Side-chain replacements in a minibinder against a NadR/Ttd14 AAA domain protein

The target was a NadR/Ttd14 AAA domain-containing protein from Bacteroidota.

Target sequence: MHKYIISGAAGTGKTTLINAINNDGTPTMPEASRQVIMHEQLTGGEGMPWKDVERFSELVFQKTMHQLKENPDAVFCDRSIIDTIAYLKFQNKPIQKELKAFPYQKYYHKQVFFALPWEKIYITDPQRPESFSYQKSLSKVLEETYLECGFELIYLPFESVENRMNFVFDKVCMTIKIK

Starting binder sequence: MTIVERVNAELRDIKYRWEHAKSAGHWDELMDEFADLLRRQIRELREAIANGDDTPEVRQALADAKRMLMAVEFFR

Folding the sequences together gives this model.
């Protein structure tokens, strides 16, 4: 069925939310790119985003397609292949044909839950205040990429993980009832 | 030990710990540690350049650390 993507830059509380949803018993599809990075590191492969980004993207696409088949009941996705497209754009790298041709609307709900940078929860290194500015620039590329791909963003509230989870469930329940 | 030699030794150490991580939870912790390490290395390499240690090796190490941090921050 159509799955809801949850995305956002690191440090925005996205992982905490995904873990809370999963612990509540709602099925989630795991993040593919971190699994690819870990597997390539463990096997001595070259498909890291800082080494061979084309190979990395190919592996992430393959992993994503496999996960979609293995998780038919998953309601939420921890990021998506659109996040990989955003990374390629951030790096000024070409987007491969298979990523461009991917029929996102067949697999994903058009509404994406998006975690924006939240300065109060961001752990700041006083010697490098640019760290939050960097998070904001990553967040902007992610946000723009989802919009360019035709998605609608639902911004997560700056609230507790419990309130964020209730917000997400209310939106999904409301969408299912109307549609 | 030069700054570049220390930077490279630290990177080899975290790779070794990745290769011996026993769970996804350990890997996630190592990704966070990797990001923190790269932030410190970038700061120290910039300071080295500012203090006159402005060599091709130091500049390359800085560029490499920035590239790695960009990827790690994007996907962690």
């Amino acid at each position: 069925m159509h799955k809801y993507i949850i995305s956002g830059a690191a440090g925005t509380g996205k992982t905490t939310l995904i873990n809370a949803i999963n612990n509540d018993g709602t099925p989630t599809m795991p993040e593919a790119s971190r699994q690819v990075i870990m597997h390539e590191q463990l096997t001595g492969g070259e498909g890291m985003p800082w080494k061979d980004v084309e190979r990395f993207s190919e592996l992430v696409f393959q992993k994503t397609m496999h996960q979609l088949k293995e998780n038919p009941d998953a309601v939420f996705c921890d990021r998506s292949i659109i996040d990989t497209i955003a990374y390629l754009k951030f790096q000024n790298k070409p987007i491969q044909k298979e990523l461009k041709a991917f029929p996102y609307q067949k697999y994903y709900h058009k509404q994406v839950f998006f975690a924006l940078p939240w300065e109060k929860i961001y752990i700041t290194d006083p010697q490098r205040p640019e760290s939050f500015s960097y998070q904001k620039s990553l967040s902007k590329v992610l946000e723009e990429t989802y919009l360019e791909c035709g998605f609608e963003l639902i911004y997560l509230p700056f609230e507790s993980v419990e309130n964020r989870m209730n917000f997400v469930f209310d939106k999904v329940c409301m969408t299912i009832k109307i549609k | 030990m030069t700054i570049v030699e220390r930077v490279n030794a630290e990177l080899r150490d975290i790779k070794y710990r990745w290769e011996h991580a026993k769970s996804a939870g350990h890997w996630d912790e190592l990704m966070d540690e990797f990001a923190d390490l790269l932030r410190r290395q970038i700061r120290e390499l910039r300071e080295a350049i500012a203090n006159g240690d402005d060599t091709p090796e130091v500049r390359q190490a800085l560029a490499d650390a920035k590239r790695m941090l960009m990827a790690v921050e994007f996907f962690r």

Every structure described here, and every gain, loss or tie in binding, was estimated by computation rather than measured.

1. Carrying Asp28Asn and Phe74Leu, the complex was predicted to be less stable than with the starting binder, which remained the template (the best design so far). Binder Phe74, on helix 3, had rested against target Ala86, Tyr87, Leu138 and Leu142, whereas binder Asp28 only grazed target Arg34. The candidate had no reliable pose, so it was only an inference that leucine underfilled this hydrophobic pocket.

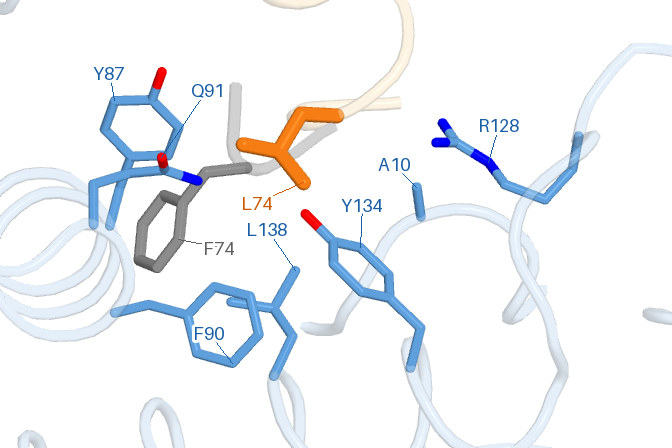
Phe74Leu near target Tyr87, Phe90 and Leu138, with the old side chain gray, the new one orange and target residues blue. Throughout, dashed lines are the polar contacts of just the one model drawn; the text follows the consensus of the predictions, so the two can differ.

2. Against the target, the Trp18Leu and Glu19Arg candidate was predicted to perform better than the template, and took its place. On binder helix 1, Leu18 kept the tryptophan's contact with target Gln41 but gave up target Trp50, while Arg19 merely skimmed the surface. Hydrogen bonds appeared from binder Trp27 to target Gln41 and from binder Glu73 to target Gln135, so the benefit may have been indirect.

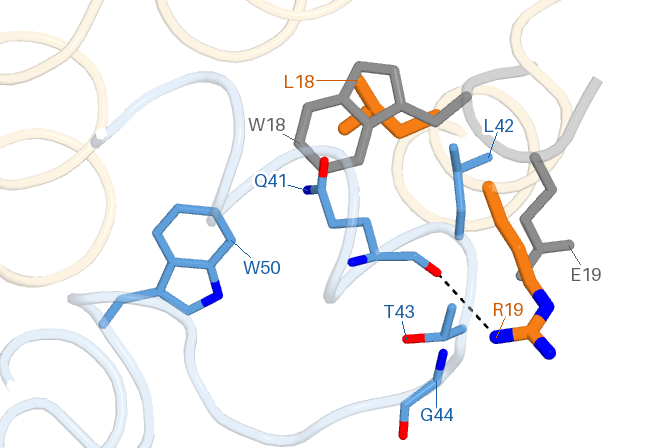
Trp18Leu and Glu19Arg beside target Gln41, Leu42 and Trp50.

3. Ala24Glu with Arg67Asn was expected to leave the binder better able to bind, and both were carried forward. Binder Glu24 reached target Met38, which alanine had hardly touched. Binder Asn67 hydrogen-bonded to target Gln91 and the backbone of target Trp50, where arginine had made only glancing contact. A short amide that both donates and accepts hydrogen bonds plausibly suited this spot, though either replacement could have supplied the gain.

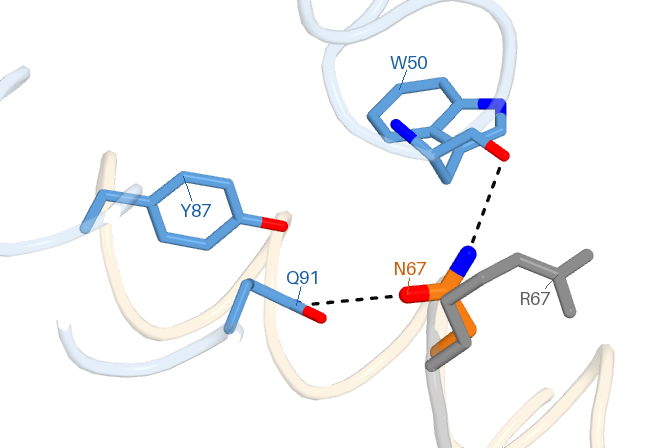
Arg67Asn with target Trp50, Tyr87 and Gln91.

4. The Ala71Val candidate's predicted affinity sank far below the template's, and it was dropped. Binder Ala71 had nestled against target Pro49, Trp50 and Tyr87. Valine lost the proline, and binder Phe34, Asn67 and Val72 lost contacts with target Trp50. The branched side chain apparently wedged the surfaces apart, a reminder that extra hydrophobic bulk helps only where there is room.

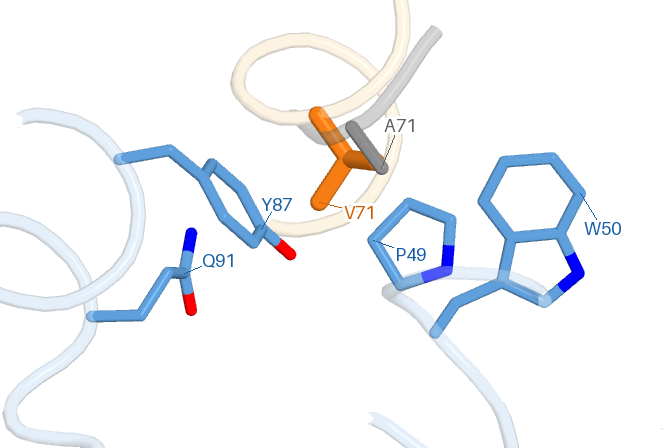
Ala71Val among target Pro49, Trp50 and Tyr87.

5. The model suggested that Leu18Phe, Arg39Lys and Phe74Leu left affinity far lower than before, so the template stood. No trustworthy pose emerged. In the template, binder Leu18 touched target Gln41 and binder Arg39 had no steady partner, while Phe74 filled its pocket. Suspicion fell on Phe74Leu, shared with the first candidate, although neither tested it alone.

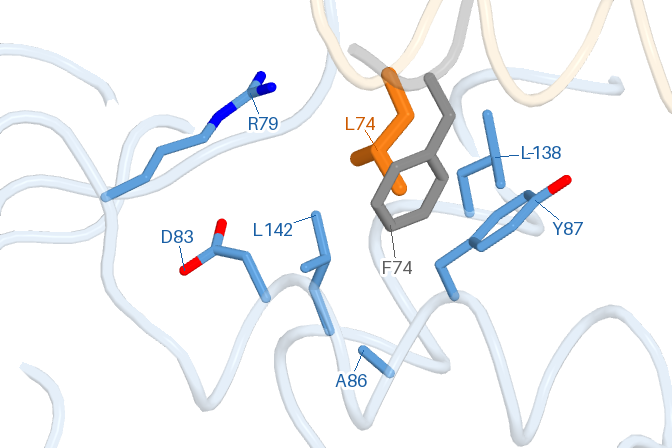
Phe74Leu with target Ala86, Tyr87, Leu138 and Leu142.

6. Grafting Leu18Val and Glu73Ser onto the template left its predicted grip about the same, and neither was kept. Binder Val18 still lay against target Gln41, and binder Ser73, like the glutamate, only brushed target Ala10. Both positions seemed tolerant of smaller side chains here, even though the hydrogen bond from binder Asn67 to target Gln91 disappeared.

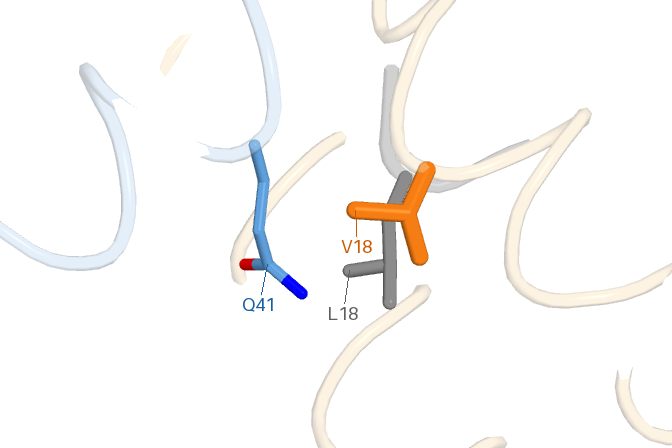
Leu18Val next to target Gln41.

7. With Asp36Leu, Arg39Ile and Phe75Ile, the modelled complex appeared far less stable, and the template was retained. Binder Phe75 had spanned target Ser33, Ile37, Pro49, Phe56 and Tyr87, of which isoleucine reached only Ile37 and Pro49. Binder Leu36 gained contact with target Arg128 and binder Ile39 grazed the same area, but this apparently could not make up for the lost aromatic packing.

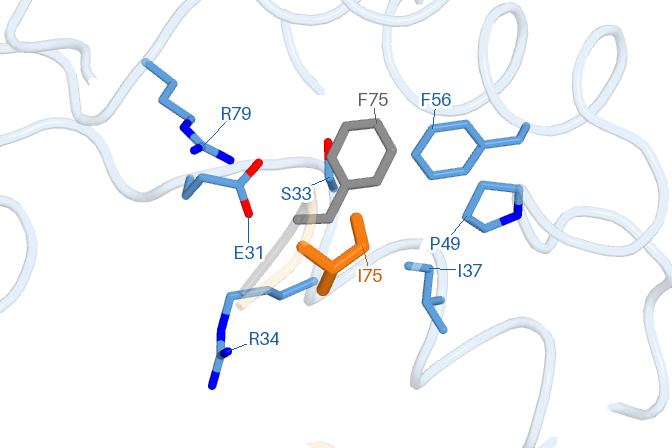
Phe75Ile near target Ser33, Ile37, Pro49 and Phe56.

8. The candidate bearing Leu18Gln, Met70Val and Ala71Val performed far worse in the predictions and was set aside. Binder Gln18 hydrogen-bonded to target Gln41, and binder position 70 exchanged target Tyr134 for Tyr87. More tellingly, binder Phe34, Asn67 and Val72 lost the same contacts with target Trp50 as under Ala71Val alone, which pointed again to crowding.

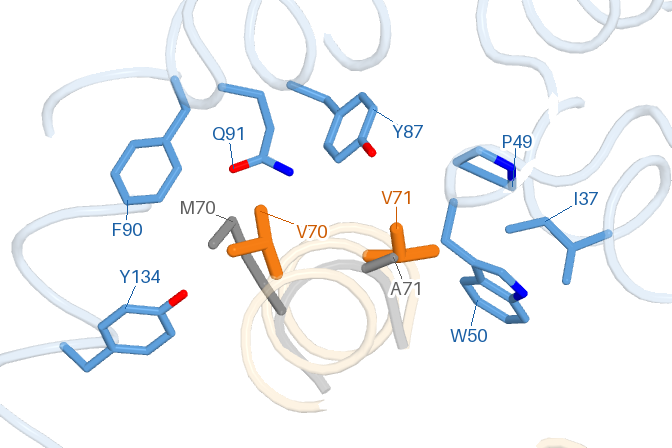
Met70Val and Ala71Val facing target Trp50, Tyr87, Phe90 and Tyr134.

9. Trp27Leu, Arg39Ala and Ala71Phe were expected to leave the binder much less able to bind, and none was adopted. Binder Phe71 lost target Pro49 and reached target Ser33, Arg34 and Ile37, and the whole pose shifted, as though the ring could not fit in alanine's space. Binder Leu27 also surrendered nearly all the tryptophan's contacts, while position 39 still had no steady partner.

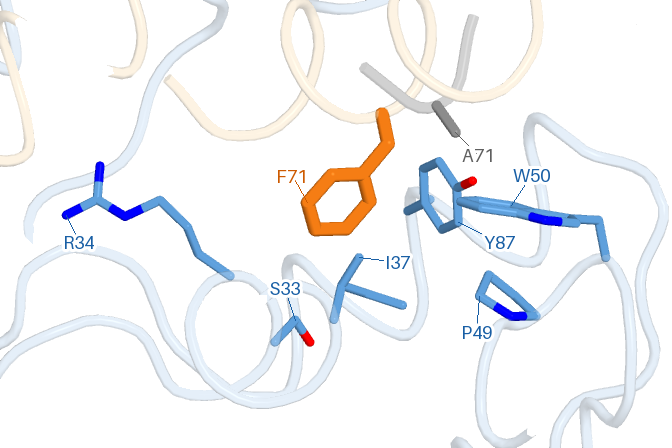
Ala71Phe with target Ser33, Arg34, Ile37, Pro49 and Trp50.

10. With Trp27Leu and Arg76Glu, computed affinity fell far below that of the template, which stayed in place. Binder Trp27, on helix 2, had covered target Arg34, Ile37 and Met38 and hydrogen-bonded to target Gln41; leucine kept only the methionine contact. Binder Glu76 removed a positive charge near target Arg128 and made a backbone hydrogen bond to target Arg79, but any benefit was seemingly outweighed.

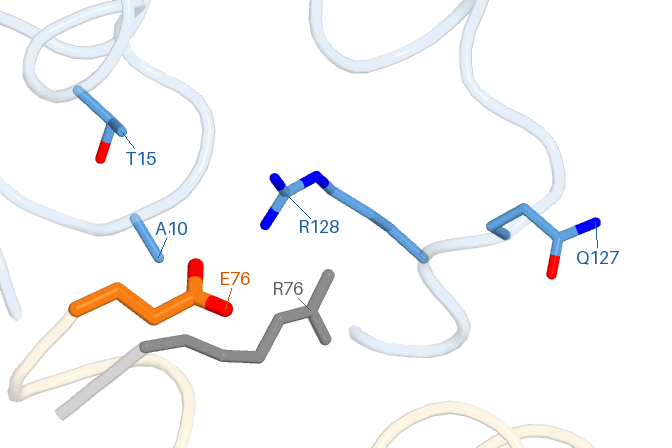
Arg76Glu near target Ala10, Gln127 and Arg128.

11. The calculations suggested that Met70His and Phe74Glu left affinity much lower, and both were discarded. Binder Met70 had lain against target Phe90, Gln91 and Tyr134, but no dependable pose showed what the new residues did. Glutamate at binder position 74 would have brought a charge into a largely hydrophobic pocket, beside the equally negative target Asp83, which was probably costly.

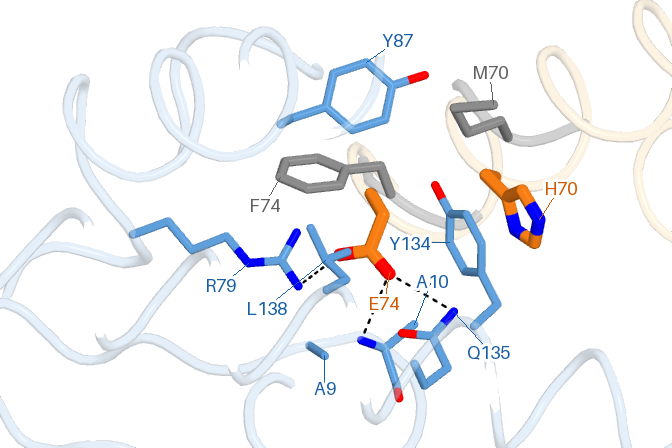
Phe74Glu and Met70His with target Arg79, Tyr87, Tyr134 and Leu138.

12. Introducing Trp27Ile alone greatly loosened the predicted grip, so the tryptophan stayed. Binder Ile27 held only target Met38, and binder Phe75 also lost target Ile37. This isolated the importance of position 27. Hydrophobicity alone seemed insufficient, since tryptophan offers both a broad flat face and a ring NH for hydrogen bonding.

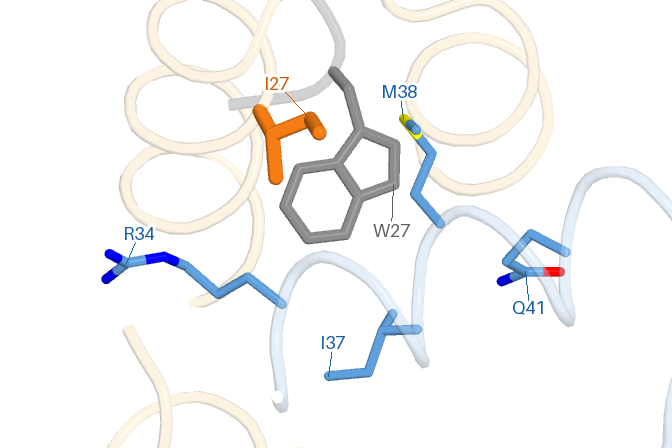
Trp27Ile beside target Arg34, Ile37, Met38 and Gln41.

13. Carrying Met31Leu, Glu73Asp and Phe75Leu, the complex was predicted to be far less stable, and the template was unchanged. There was no credible pose to inspect. Because binder Met31 and Glu73 had touched the target only lightly, losing the well-packed Phe75 ring was the likeliest cause, in keeping with the seventh candidate.

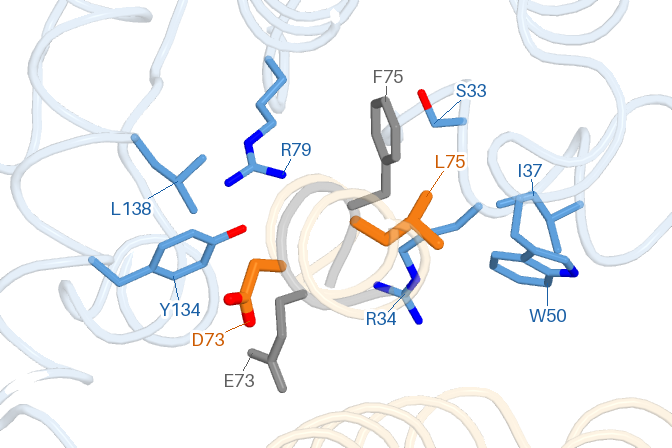
Phe75Leu and Glu73Asp near target Ser33, Ile37, Arg79 and Tyr134.

14. The Met68Trp and Phe74Lys candidate was computed to perform far worse than the template and went no further. Its pose was too uncertain to interpret. Lysine would have placed a charge in the pocket of binder Phe74, and tryptophan might have crowded target Trp50, which binder Met68 had touched.

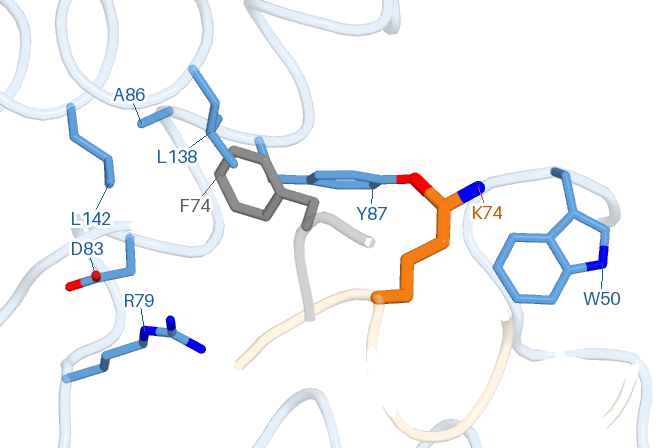
Phe74Lys among target Arg79, Asp83, Tyr87 and Leu138.

15. Arg76Tyr was predicted to leave the binder better able to bind, and it entered the template. At the binder's C-terminus, arginine had sat near the like charge of target Arg128, whereas tyrosine leaned on target Arg34. Binder Glu73 now formed a salt bridge with target Arg128, and nearby helix 3 contacts rearranged. Relief of repulsion and new packing may both have contributed.

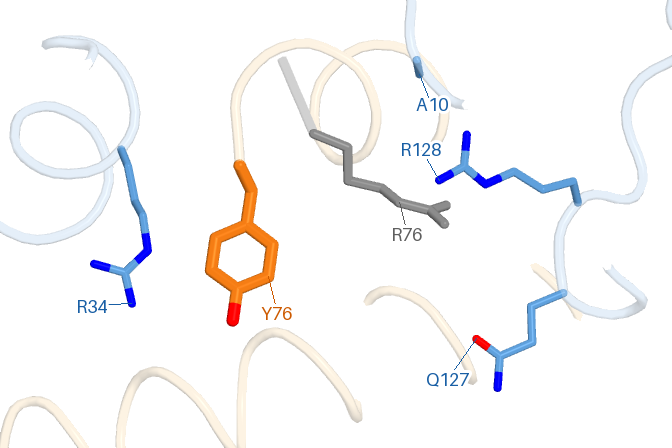
Arg76Tyr with target Arg34, Gln127 and Arg128.

16. With Lys15Asp, Ala21Pro and Tyr76His, predicted affinity rose above the template's, and all three were carried forward. Binder Asp15 formed a salt bridge with target Lys51, where lysine had lacked a steady partner, and binder Pro21 settled onto target Leu42. Binder Arg19 gained a salt bridge to target Glu46 and a hydrogen bond to the backbone of target Gly45. Binder His76 scarcely reached target Arg34, so the gain more plausibly arose around helix 1.

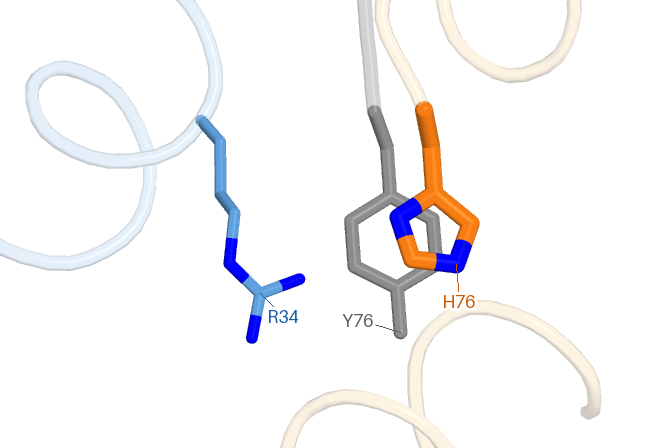
Tyr76His beside target Arg34.

17. The model suggested that Trp27Lys and Arg39Met left affinity lower than before, and neither was retained. Binder Lys27, like leucine and isoleucine earlier, failed to match the tryptophan's reach, keeping only target Met38. Binder Glu24 also lost its salt bridge to target Arg34. Binder Met39 removed a like charge near target Arg128, apparently too little to compensate.

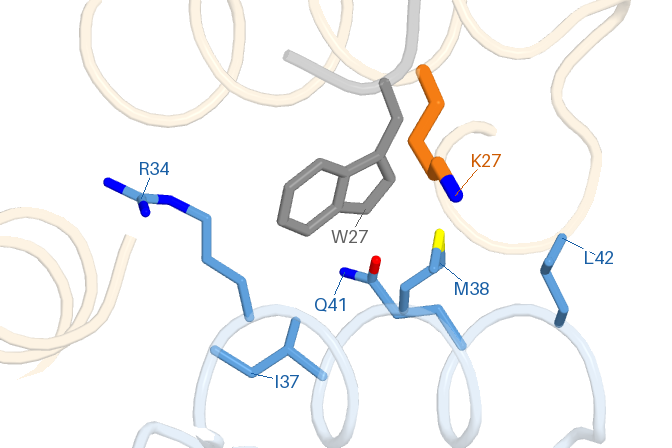
Trp27Lys with target Arg34, Ile37, Met38 and Gln41.

18. Adding Glu24Val, Phe34Met and Arg46Leu left the predicted grip essentially unchanged, and the template was kept. Binder Val24 and Met34 preserved packing on target Met38 and Trp50, respectively. Salt bridges from binder Glu24 to target Arg34 and from binder Arg46 to target Glu130 vanished. They may have been worth little, or been offset by a new hydrogen bond from binder His76 to target Arg34.

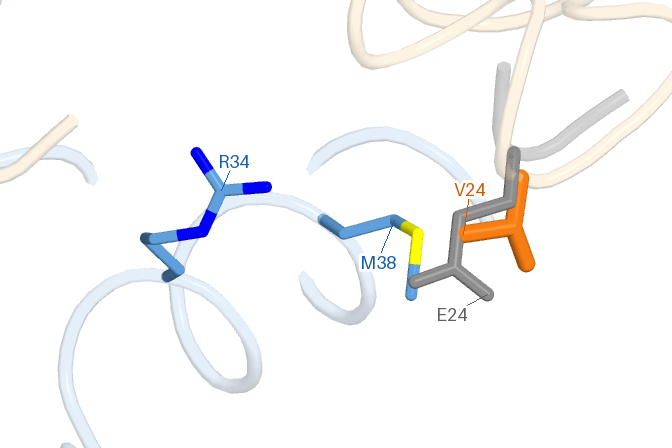
Glu24Val next to target Arg34 and Met38.

The best design was candidate 16, predicted to bind far better than the start. It differed by Lys15Asp, Trp18Leu, Glu19Arg, Ala21Pro, Ala24Glu, Arg67Asn and Arg76His.

Final binder sequence: MTIVERVNAELRDIDYRLRHPKSEGHWDELMDEFADLLRRQIRELREAIANGDDTPEVRQALADAKNMLMAVEFFH

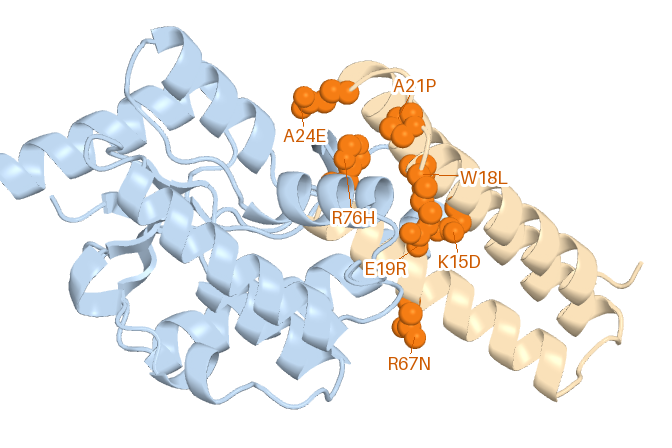
The whole final complex, with the target pale blue, the binder pale orange and side chains that differ from the start as orange spheres.

The predictions favored a binder built around aromatic anchors: Phe74 in the pocket lined by target Tyr87, Leu138 and Leu142, Phe75 against target Pro49, Phe56 and Tyr87, and Trp27 across target Arg34, Ile37, Met38 and Gln41. Every candidate that put an aliphatic or charged residue at one of these positions fared worse, although only Trp27 was replaced in isolation. Binder position 71 did best as a small alanine, which seemed to let its neighbors close around target Trp50.

At the rim, the predictions favored complementary charges, such as binder Asp15 by target Lys51 and binder Arg19 by target Glu46, and an uncharged ring over arginine at binder position 76. Binder positions 18, 24, 34, 46 and 73 tolerated some variation. The things to avoid were bulk at position 71, charge at position 74, and giving up an aromatic anchor for new contacts at the edge.